Designing a nanobody against a bacterial DUF433 protein

An arginine stands out on one loop of this target, a bacterial DUF433 domain-containing protein, beside helices dotted with glutamates. The binder is a 124-residue nanobody with three variable loops, CDR1 to CDR3. Every structure and outcome here is computed, and none has been tested in the lab.

Target sequence: MAILDWSQCPAVESVPGRLGGAWVFRNTRMPVSAVFENLEAGASIEEIIEQFDITREQINAVLEFAARSLDPAHATKSSVDAHSV

Starting nanobody: QVQLVESGGGLVQAGGSLKVSCAASGRASKIKVMAWFRQAPGKEREFVSGINRGGSTNYADSVKGRFTISRDNTKNTVSLQMDSLKPEDTAVYYCAATFGLYLLGDGFPGGFYWGQGTQVTVSS

Here is the predicted structure of the unmutated complex.
Amino acid sequence: MAILDWSQCPAVESVPGRLGGAWVFRNTRMPVSAVFENLEAGASIEEIIEQFDITREQINAVLEFAARSLDPAHATKSSVDAHSV
Amino acid sequence: QVQLVESGGGLVQAGGSLKVSCAASGRASKIKVMAWFRQAPGKEREFVSGINRGGSTNYADSVKGRFTISRDNTKNTVSLQMDSLKPEDTAVYYCAATFGLYLLGDGFPGGFYWGQGTQVTVSS
């Protein structure tokens, strides 16, 4: 499996010198990894939104990006989506 | 969710010792890193010490050699033994916890659960 290229996800950013260059949600200090870690620990999306200063739309954008990045057949069914990137 | 409750703060003379403790509840068994931060009046909250489930520790340079962090994974507690206390150690001490994020780079990371803090005052 290829390493995810988070620079292709418009909802996130990596700022040199901030949190060691970790990928965070844009305009926040919230690491993208923290969403996955909380979900693995059993927290719901509602609990994450309530606890941390991020939105459902931000979480969904990251989940959708990760899902699309794992689908090697995406080009045959989603060539329009690939062009819209 | 994780709830964190600190205890053990108080007033102590310079050169003295104090131990602060933090109990975690909720999804506490899933916590990978527990840490102490502190905030003095008019200053930003700063990292003091952290410990993972395996017992690996980190300390801020200003407290290294004087403070000792410890963790009891069966009770989901973290403690900070503070020796050779100085007036500049006066602060509210906050317990923090996360499910796997380590402290990176400069600044105050998001994605931590926080306690309400316990006051430590070191008199000269």
């Amino acid at each position: 499996m290829a390493i995810l290229d988070w620079s292709q996800c418009p909802a996130v950013e990596s700022v040199p010198g901030r949190l060691g260059g970790a990928w965070v949600f844009r305009n926040t200090r919230m690491p993208v990894s923290a969403v996955f870690e909380n979900l693995e620990a059993g927290a719901s999306i509602e609990e994450i939104i309530e606890q941390f200063d991020i939105t459902r739309e931000q979480i969904n954008a990251v989940l959708e990006f990760a899902a699309r990045s794992l689908d090697p057949a995406h080009a045959t069914k989603s060539s329009v989506d690939a062009h819209s990137v | 969710q994780v709830q964190l409750v600190e205890s053990g703060g108080g007033l102590v003379q310079a050169g003295g010792s104090l131990k602060v403790s933090c109990a975690a509840s909720g999804r506490a068994s899933k916590i990978k890193v527990m840490a102490w931060f502190r905030q003095a009046p008019g200053k930003e909250r700063e990292f003091v010490s952290g410990i993972n489930r395996g017992g690996s520790t980190n300390y801020a340079d200003s407290v290294k050699g004087r403070f000792t962090i410890s963790r009891d994974n069966t009770k989901n507690t973290v403690s900070l033994q503070m020796d050779s206390l100085k007036p500049e150690d006066t602060a509210v001490y906050y317990c923090a916890a996360t499910f796997g994020l380590y402290l990176l780079g400069d600044g105050f990371p998001g994605g931590f659960y926080w306690g309400q803090g316990t006051q430590v005052t070191v008199s000269s």

Residues are numbered sequentially along each chain, not by an antibody scheme. Each trial makes substitutions in the working design, the best nanobody so far, and is compared with it.

1. Problem: What happens with arginine in place of Leu104 and valine in place of Gly111, both in CDR3? Leu104 rests against the target's Leu19, while Gly111 grazes its Met30, Ala34 and Phe52. Solution: Computed binding goes down, and the pair is dropped. The variant cannot be placed reliably on the target. A branched valine may not fit where glycine sat, or a charge may suit Leu19 poorly, but the two effects cannot be separated.

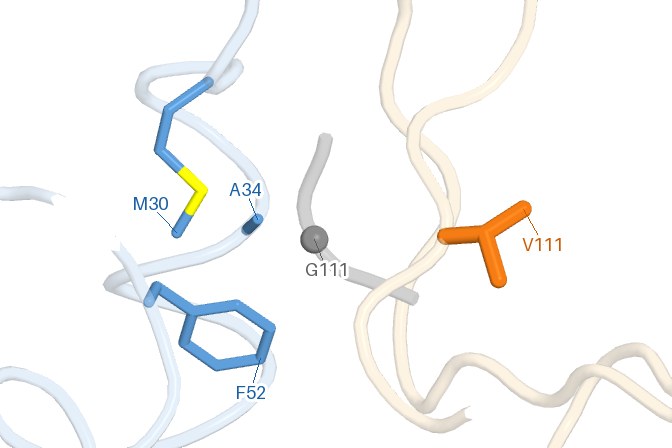
Valine in place of Gly111, overlaid on the earlier pose near the target's Met30, Ala34 and Phe52, with the old side chain gray, the new one orange and target residues blue. In every panel, a dashed line is a polar contact in that particular model; a bond that most other predictions lack is treated as absent in the text.

2. Problem: How does the design fare with tyrosine in place of Asp106? This CDR3 aspartate hydrogen-bonds through its backbone to the target's Arg29. Solution: Computed binding stays about level, so Asp106 remains. The tyrosine leans on the target's Leu19 and Gly20, but the backbone bond disappears and the binder's Leu104 leaves Leu19. This looks like an even exchange of contacts.

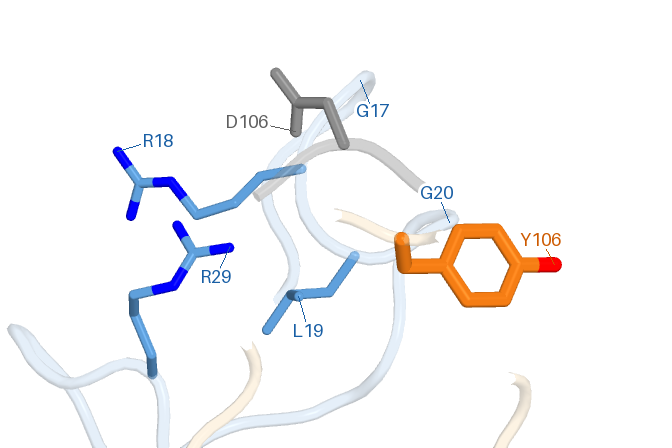
Tyrosine in place of Asp106, beside the target's Leu19, Gly20 and Arg29.

3. Problem: What comes of tyrosine in place of Phe108 and alanine in place of Gly110? Both original CDR3 residues use their backbones to hydrogen-bond with the target's Arg29. Solution: There is little change in computed binding, and neither is kept. Tyr108 lies against Arg29, and Ala110 meets the target's Leu19, Arg29 and Pro31. The added packing may only make up for the backbone bonds, which are lost.

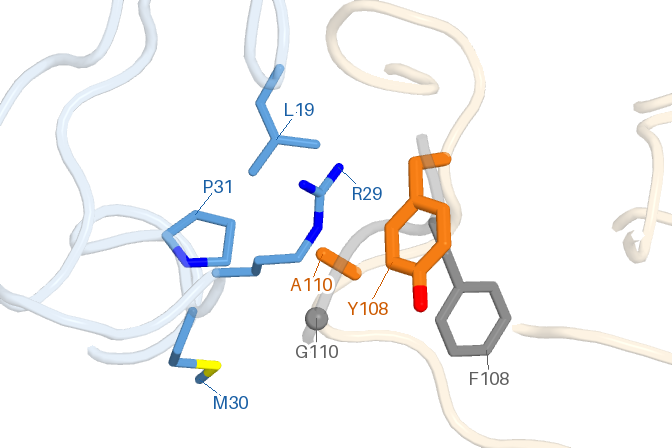
Tyrosine in place of Phe108 and alanine in place of Gly110, near the target's Leu19, Arg29 and Pro31.

4. Problem: And if tyrosine in place of Phe108 comes with aspartate in place of Leu101? Phe108 has its backbone bond to the target's Arg29, and Leu101, also in CDR3, only brushes the target's Glu37. Solution: Computed binding holds roughly steady, and the working design stands. Tyr108 retains the backbone bond, Asp101 remains at the fringe of Glu37, and the binder's Leu104 slips off the target's Leu19. Neither new side chain appears to find a useful partner.

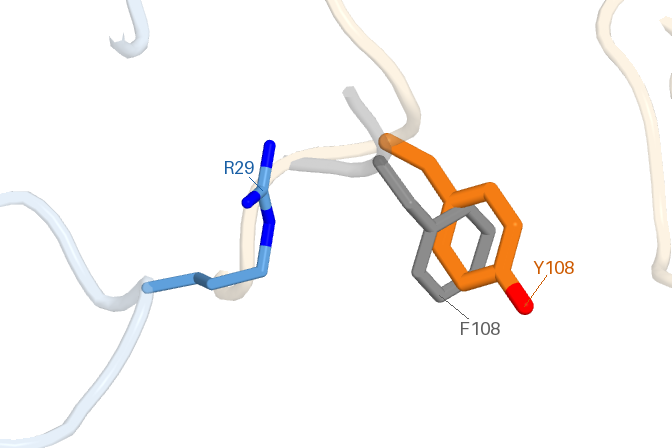
Tyrosine in place of Phe108, next to the target's Arg29.

5. Problem: What is the effect of isoleucine in place of Phe99 and tyrosine in place of Leu104? The ring of Phe99, in CDR3, covers Glu37, Asn38 and Ala41 on a target helix, and Leu104 touches the target's Leu19. Solution: Down goes computed binding, and both substitutions are set aside. No dependable bound arrangement emerges. Isoleucine may cover the helix less well than a flat ring, though the bulkier residue at 104 could equally be responsible.

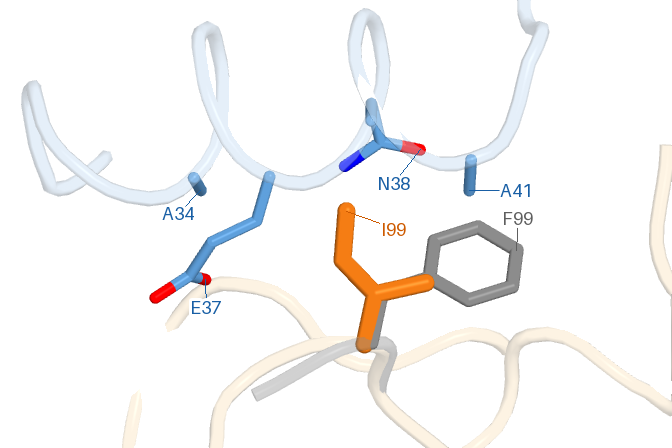
Isoleucine in place of Phe99, overlaid on the earlier pose by the target's Glu37, Asn38 and Ala41.

6. Problem: What follows from glutamate in place of Pro109 and phenylalanine in place of Tyr113, both in CDR3? Pro109 skims the target's Leu19 and Arg29. Tyr113 hydrogen-bonds to the target's Asn38 and sits against its Gln51 and Phe52. Solution: Computed binding hardly moves, so neither is adopted. Glu109 forms no salt bridge, and the binder's Leu104 shifts from the target's Leu19 to Pro31. Phe113 gives up the hydrogen bond but keeps the packing, which suggests that the ring matters more than its hydroxyl.

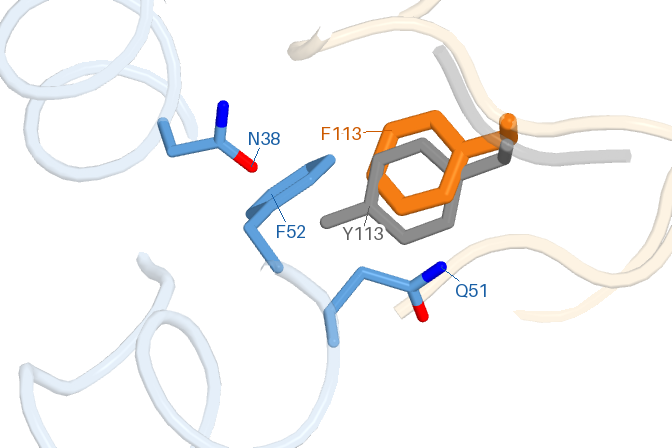
Phenylalanine in place of Tyr113, with the target's Asn38, Gln51 and Phe52.

7. Problem: How does the interface respond to tyrosine in place of Phe99 and leucine in place of Phe112? Phe99 lies across the target's Glu37, Asn38 and Ala41, while Phe112, further along CDR3, just reaches its Gln51 and Phe52. Solution: Computed binding goes up, and both join the working design. Each new residue has the same neighbours as the old, and the binder's Leu104 adds contact with the target's Pro31. Tyrosine keeps the flat ring and may suit this partly polar surface better, but the contacts do not show which substitution helps.

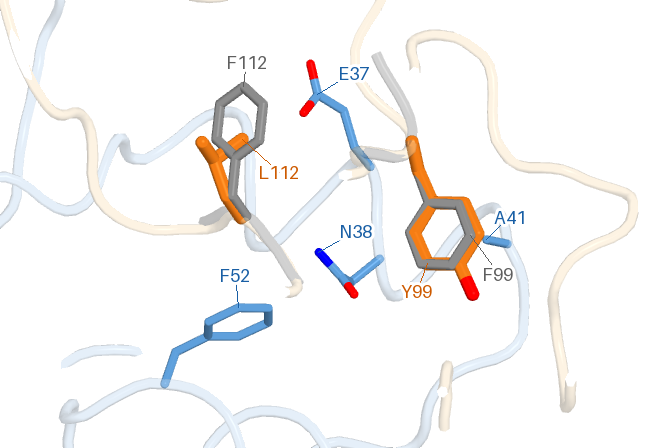
Tyrosine in place of Phe99 and leucine in place of Phe112, near the target's Glu37, Asn38, Ala41 and Phe52.

8. Problem: What about tyrosine in place of Phe108 together with aspartate in place of Pro109? Phe108 started with a backbone bond to the target's Arg29, and Pro109 makes glancing contact with Arg29 and Leu19. Solution: The pair sends computed binding up and is carried forward. Asp109 forms a salt bridge with Arg29, and Tyr108 trades its backbone bond for a seat on the target's Leu19 and Pro31. The binder's Leu104 leaves Pro31, and its Gly110 loses the backbone bond to Arg29. Charge pairing and ring packing plausibly outweigh those losses. Earlier pairs containing Tyr108 or Glu109 brought no gain, so this particular combination may matter.

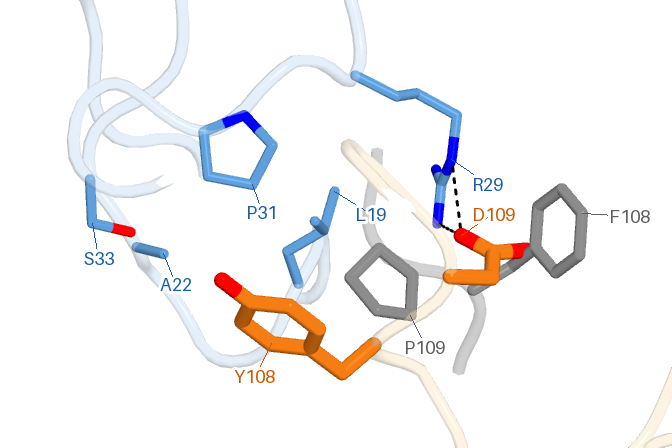
Tyrosine in place of Phe108 and aspartate in place of Pro109, with the old binder overlaid on the new pose by the target's Leu19, Arg29 and Pro31.

9. Problem: What do serine in place of Arg27 and leucine in place of Tyr113 do? Arg27, in CDR1, forms a salt bridge with the target's Glu47, hydrogen-bonds to its Gly42 backbone and lies along Gly42 and Ala43. Tyr113 engages the target's Asn38, Gln51 and Phe52. Solution: Computed binding goes down sharply, and the variant is discarded. Ser27 has no lasting contact, Leu113 holds on to Gln51 alone, and the binder's Tyr108 loses the target's Pro31. Removing a long, charged side chain and an aromatic ring probably loosens both sites, though their shares of the loss are unknown.

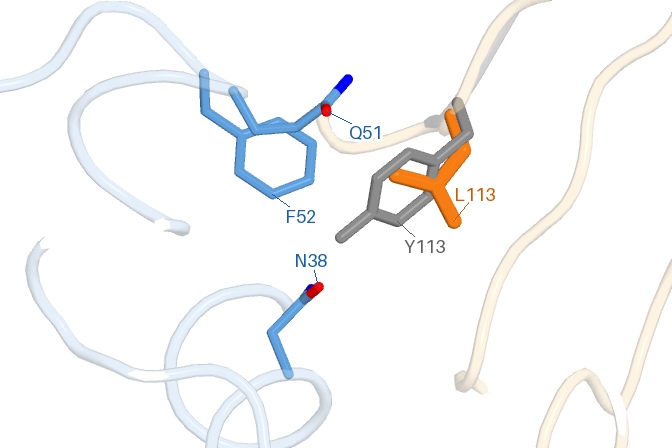
Leucine in place of Tyr113, near the target's Asn38, Gln51 and Phe52.

10. Problem: What does histidine in place of Tyr102 bring? This CDR3 tyrosine has no consistent contact with the target. Solution: Up goes computed binding, and His102 enters the working design. The histidine makes no regular contact either, so the contacts do not explain the gain. An indirect effect on the loop's shape is one possibility.

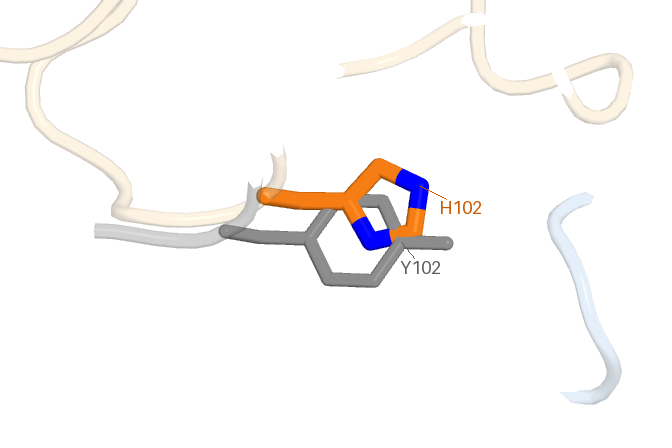
Histidine in place of Tyr102, with no target residue close enough to draw.

11. Problem: What happens with glutamate in place of Gly54? This CDR2 glycine sits clear of the target. Solution: Computed binding is essentially unchanged, and glycine stays. The glutamate is also out of reach, so its charge presumably has nothing on the target to pair with.

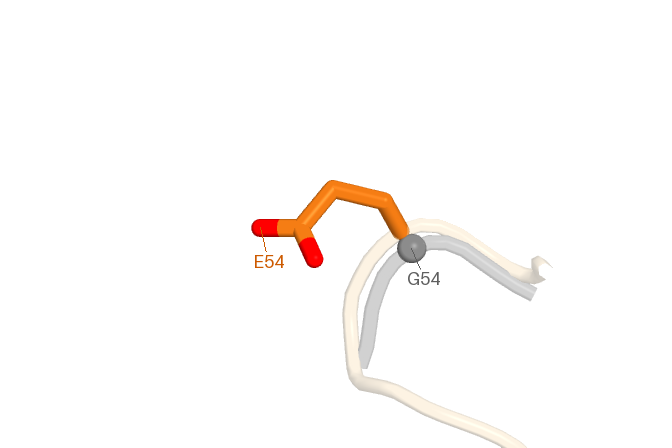
Glutamate in place of Gly54, with no target residue near enough to show.

12. Problem: How does the design take threonine in place of Lys30 and asparagine in place of Leu103? Lys30, in CDR1, rests on the target's Ala41, while Leu103, in CDR3, has no regular partner. Solution: The pair leaves computed binding much as it was and is not retained. Thr30 only grazes Ala41, and Asn103 stays unengaged. The binder's His102 and Tyr108 gain hydrogen bonds to the target's Glu37 and Ser33 respectively, while its Gly107 loses a backbone bond to Arg29. These shifts may cancel.

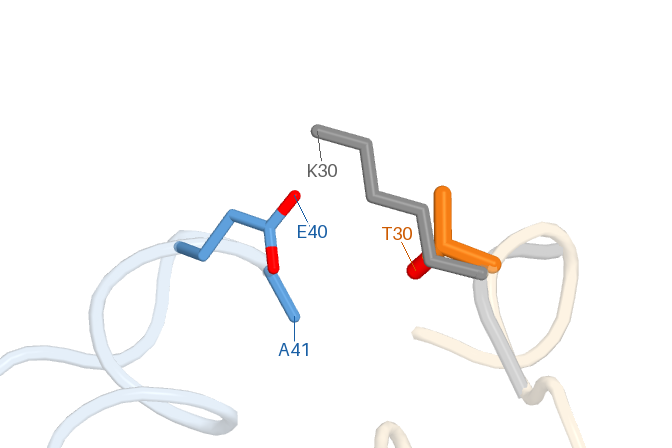
Threonine in place of Lys30, beside the target's Glu40 and Ala41.

13. Problem: What results from tyrosine in place of Gly100 and phenylalanine in place of Tyr113? Gly100, in CDR3, lightly touches the target's Glu37, and Tyr113 meets its Asn38, Gln51 and Phe52. Solution: Computed binding goes down a long way, so the working design is left as it is. The variant's position on the target becomes uncertain. Since Phe113 was tolerated in trial 6, suspicion falls on Tyr100, whose ring may lack room beside the helix.

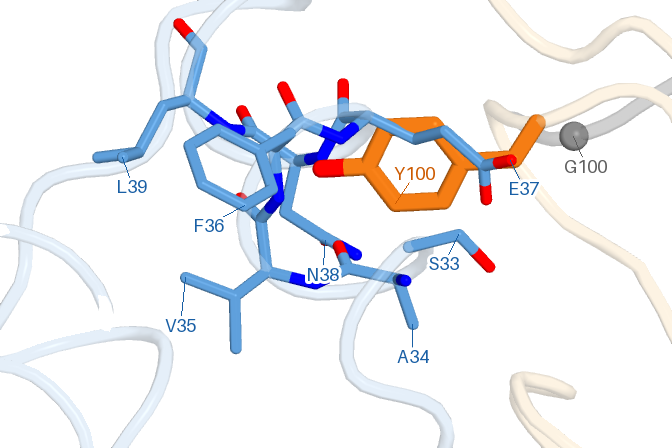
Tyrosine in place of Gly100, overlaid on the earlier pose along the target's helix from Ser33 to Leu39.

14. Problem: What about phenylalanine in place of Leu101 and alanine in place of Gly111? Leu101 now has no persistent contact, while Gly111 skims the target's Arg29, Met30, Pro31, Ala34 and Phe52. Solution: The result is a steep drop in computed binding, and neither is kept. No trustworthy complex is predicted. As in trial 1, a side chain at 111 accompanies the loss, hinting that even a methyl group crowds this spot. Phe101 may also contribute.

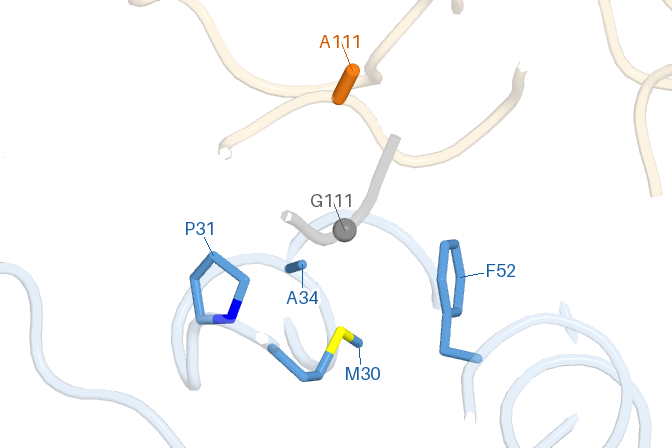
Alanine in place of Gly111, overlaid on the earlier pose near the target's Met30, Pro31, Ala34 and Phe52.

15. Problem: What does threonine in place of Lys30 do by itself? The lysine lies against the target's Ala41. Solution: Computed binding stays about the same, and Lys30 remains. The shorter threonine scarcely reaches Ala41, as in trial 12, so this contact seems to contribute little.

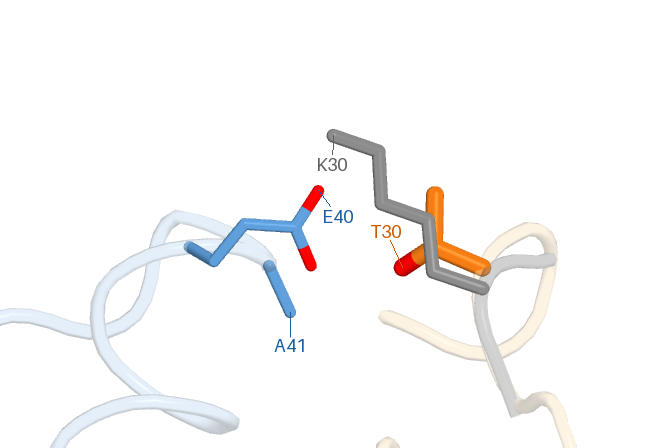
Threonine in place of Lys30, near the target's Glu40 and Ala41.

16. Problem: What comes of tyrosine in place of Gly100 and phenylalanine in place of Leu112? Gly100 brushes the target's Glu37, and Leu112 sits at the edge of its Gln51 and Phe52. Solution: Computed binding goes down steeply, and both are rejected. Phe112 stays peripheral, while Tyr100 presses on the target's Pro31, Ser33 and Ala34. The binder's Lys32 switches its salt bridge from the target's Glu40 to Glu37, and its His102 and Asp106 reach the target's Leu19. The binder's Gln1 and Gly107 lose hydrogen bonds to the target's Glu47 and Arg29 respectively. The ring at 100 probably forces a poorer fit, consistent with trial 13, though undoing Leu112 may also cost something.

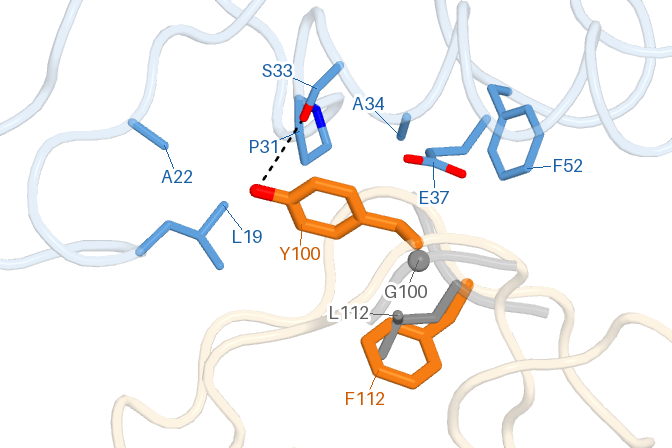
Tyrosine in place of Gly100 and phenylalanine in place of Leu112, near the target's Pro31, Ser33, Ala34, Glu37 and Phe52.

The best design overall comes from trial 10 and carries Tyr99, His102, Tyr108, Asp109 and Leu112. Its computed binding is far above that of the start, and its interface is predicted with confidence.

Final nanobody: QVQLVESGGGLVQAGGSLKVSCAASGRASKIKVMAWFRQAPGKEREFVSGINRGGSTNYADSVKGRFTISRDNTKNTVSLQMDSLKPEDTAVYYCAATYGLHLLGDGYDGGLYWGQGTQVTVSS

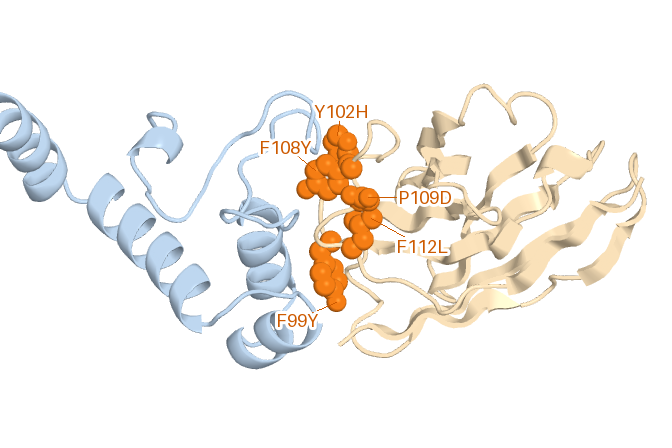
The final complex, with the target pale blue, the binder pale orange and the side chains that differ from the start as orange spheres.

So what does this target want? At its Arg29 loop, the predictions favor aspartate at binder position 109 for a salt bridge, together with tyrosine at 108 over the target's Leu19 and Pro31, while the binder's Gly107 supplies a backbone bond. Along the helices they favor aromatic rings: tyrosine at 99 across the target's Glu37, Asn38 and Ala41, and tyrosine or probably phenylalanine at 113 against its Gln51 and Phe52. Positive side chains meet the target's glutamates, with the binder's Arg27 pairing with Glu47 and its Lys32 with Glu40, though Lys32 was never varied. His102 is favored for unclear reasons, Leu112 came as part of a favorable pair, and positions 30 and 54 appear tolerant.

The predictions argue against adding side chains at the binder's Gly100 or Gly111, replacing the rings at 99 or 113 with aliphatic residues, shortening Arg27, or putting arginine or tyrosine at 104. Each of these warnings rests on paired substitutions, and the two glycines carry the most consistent evidence.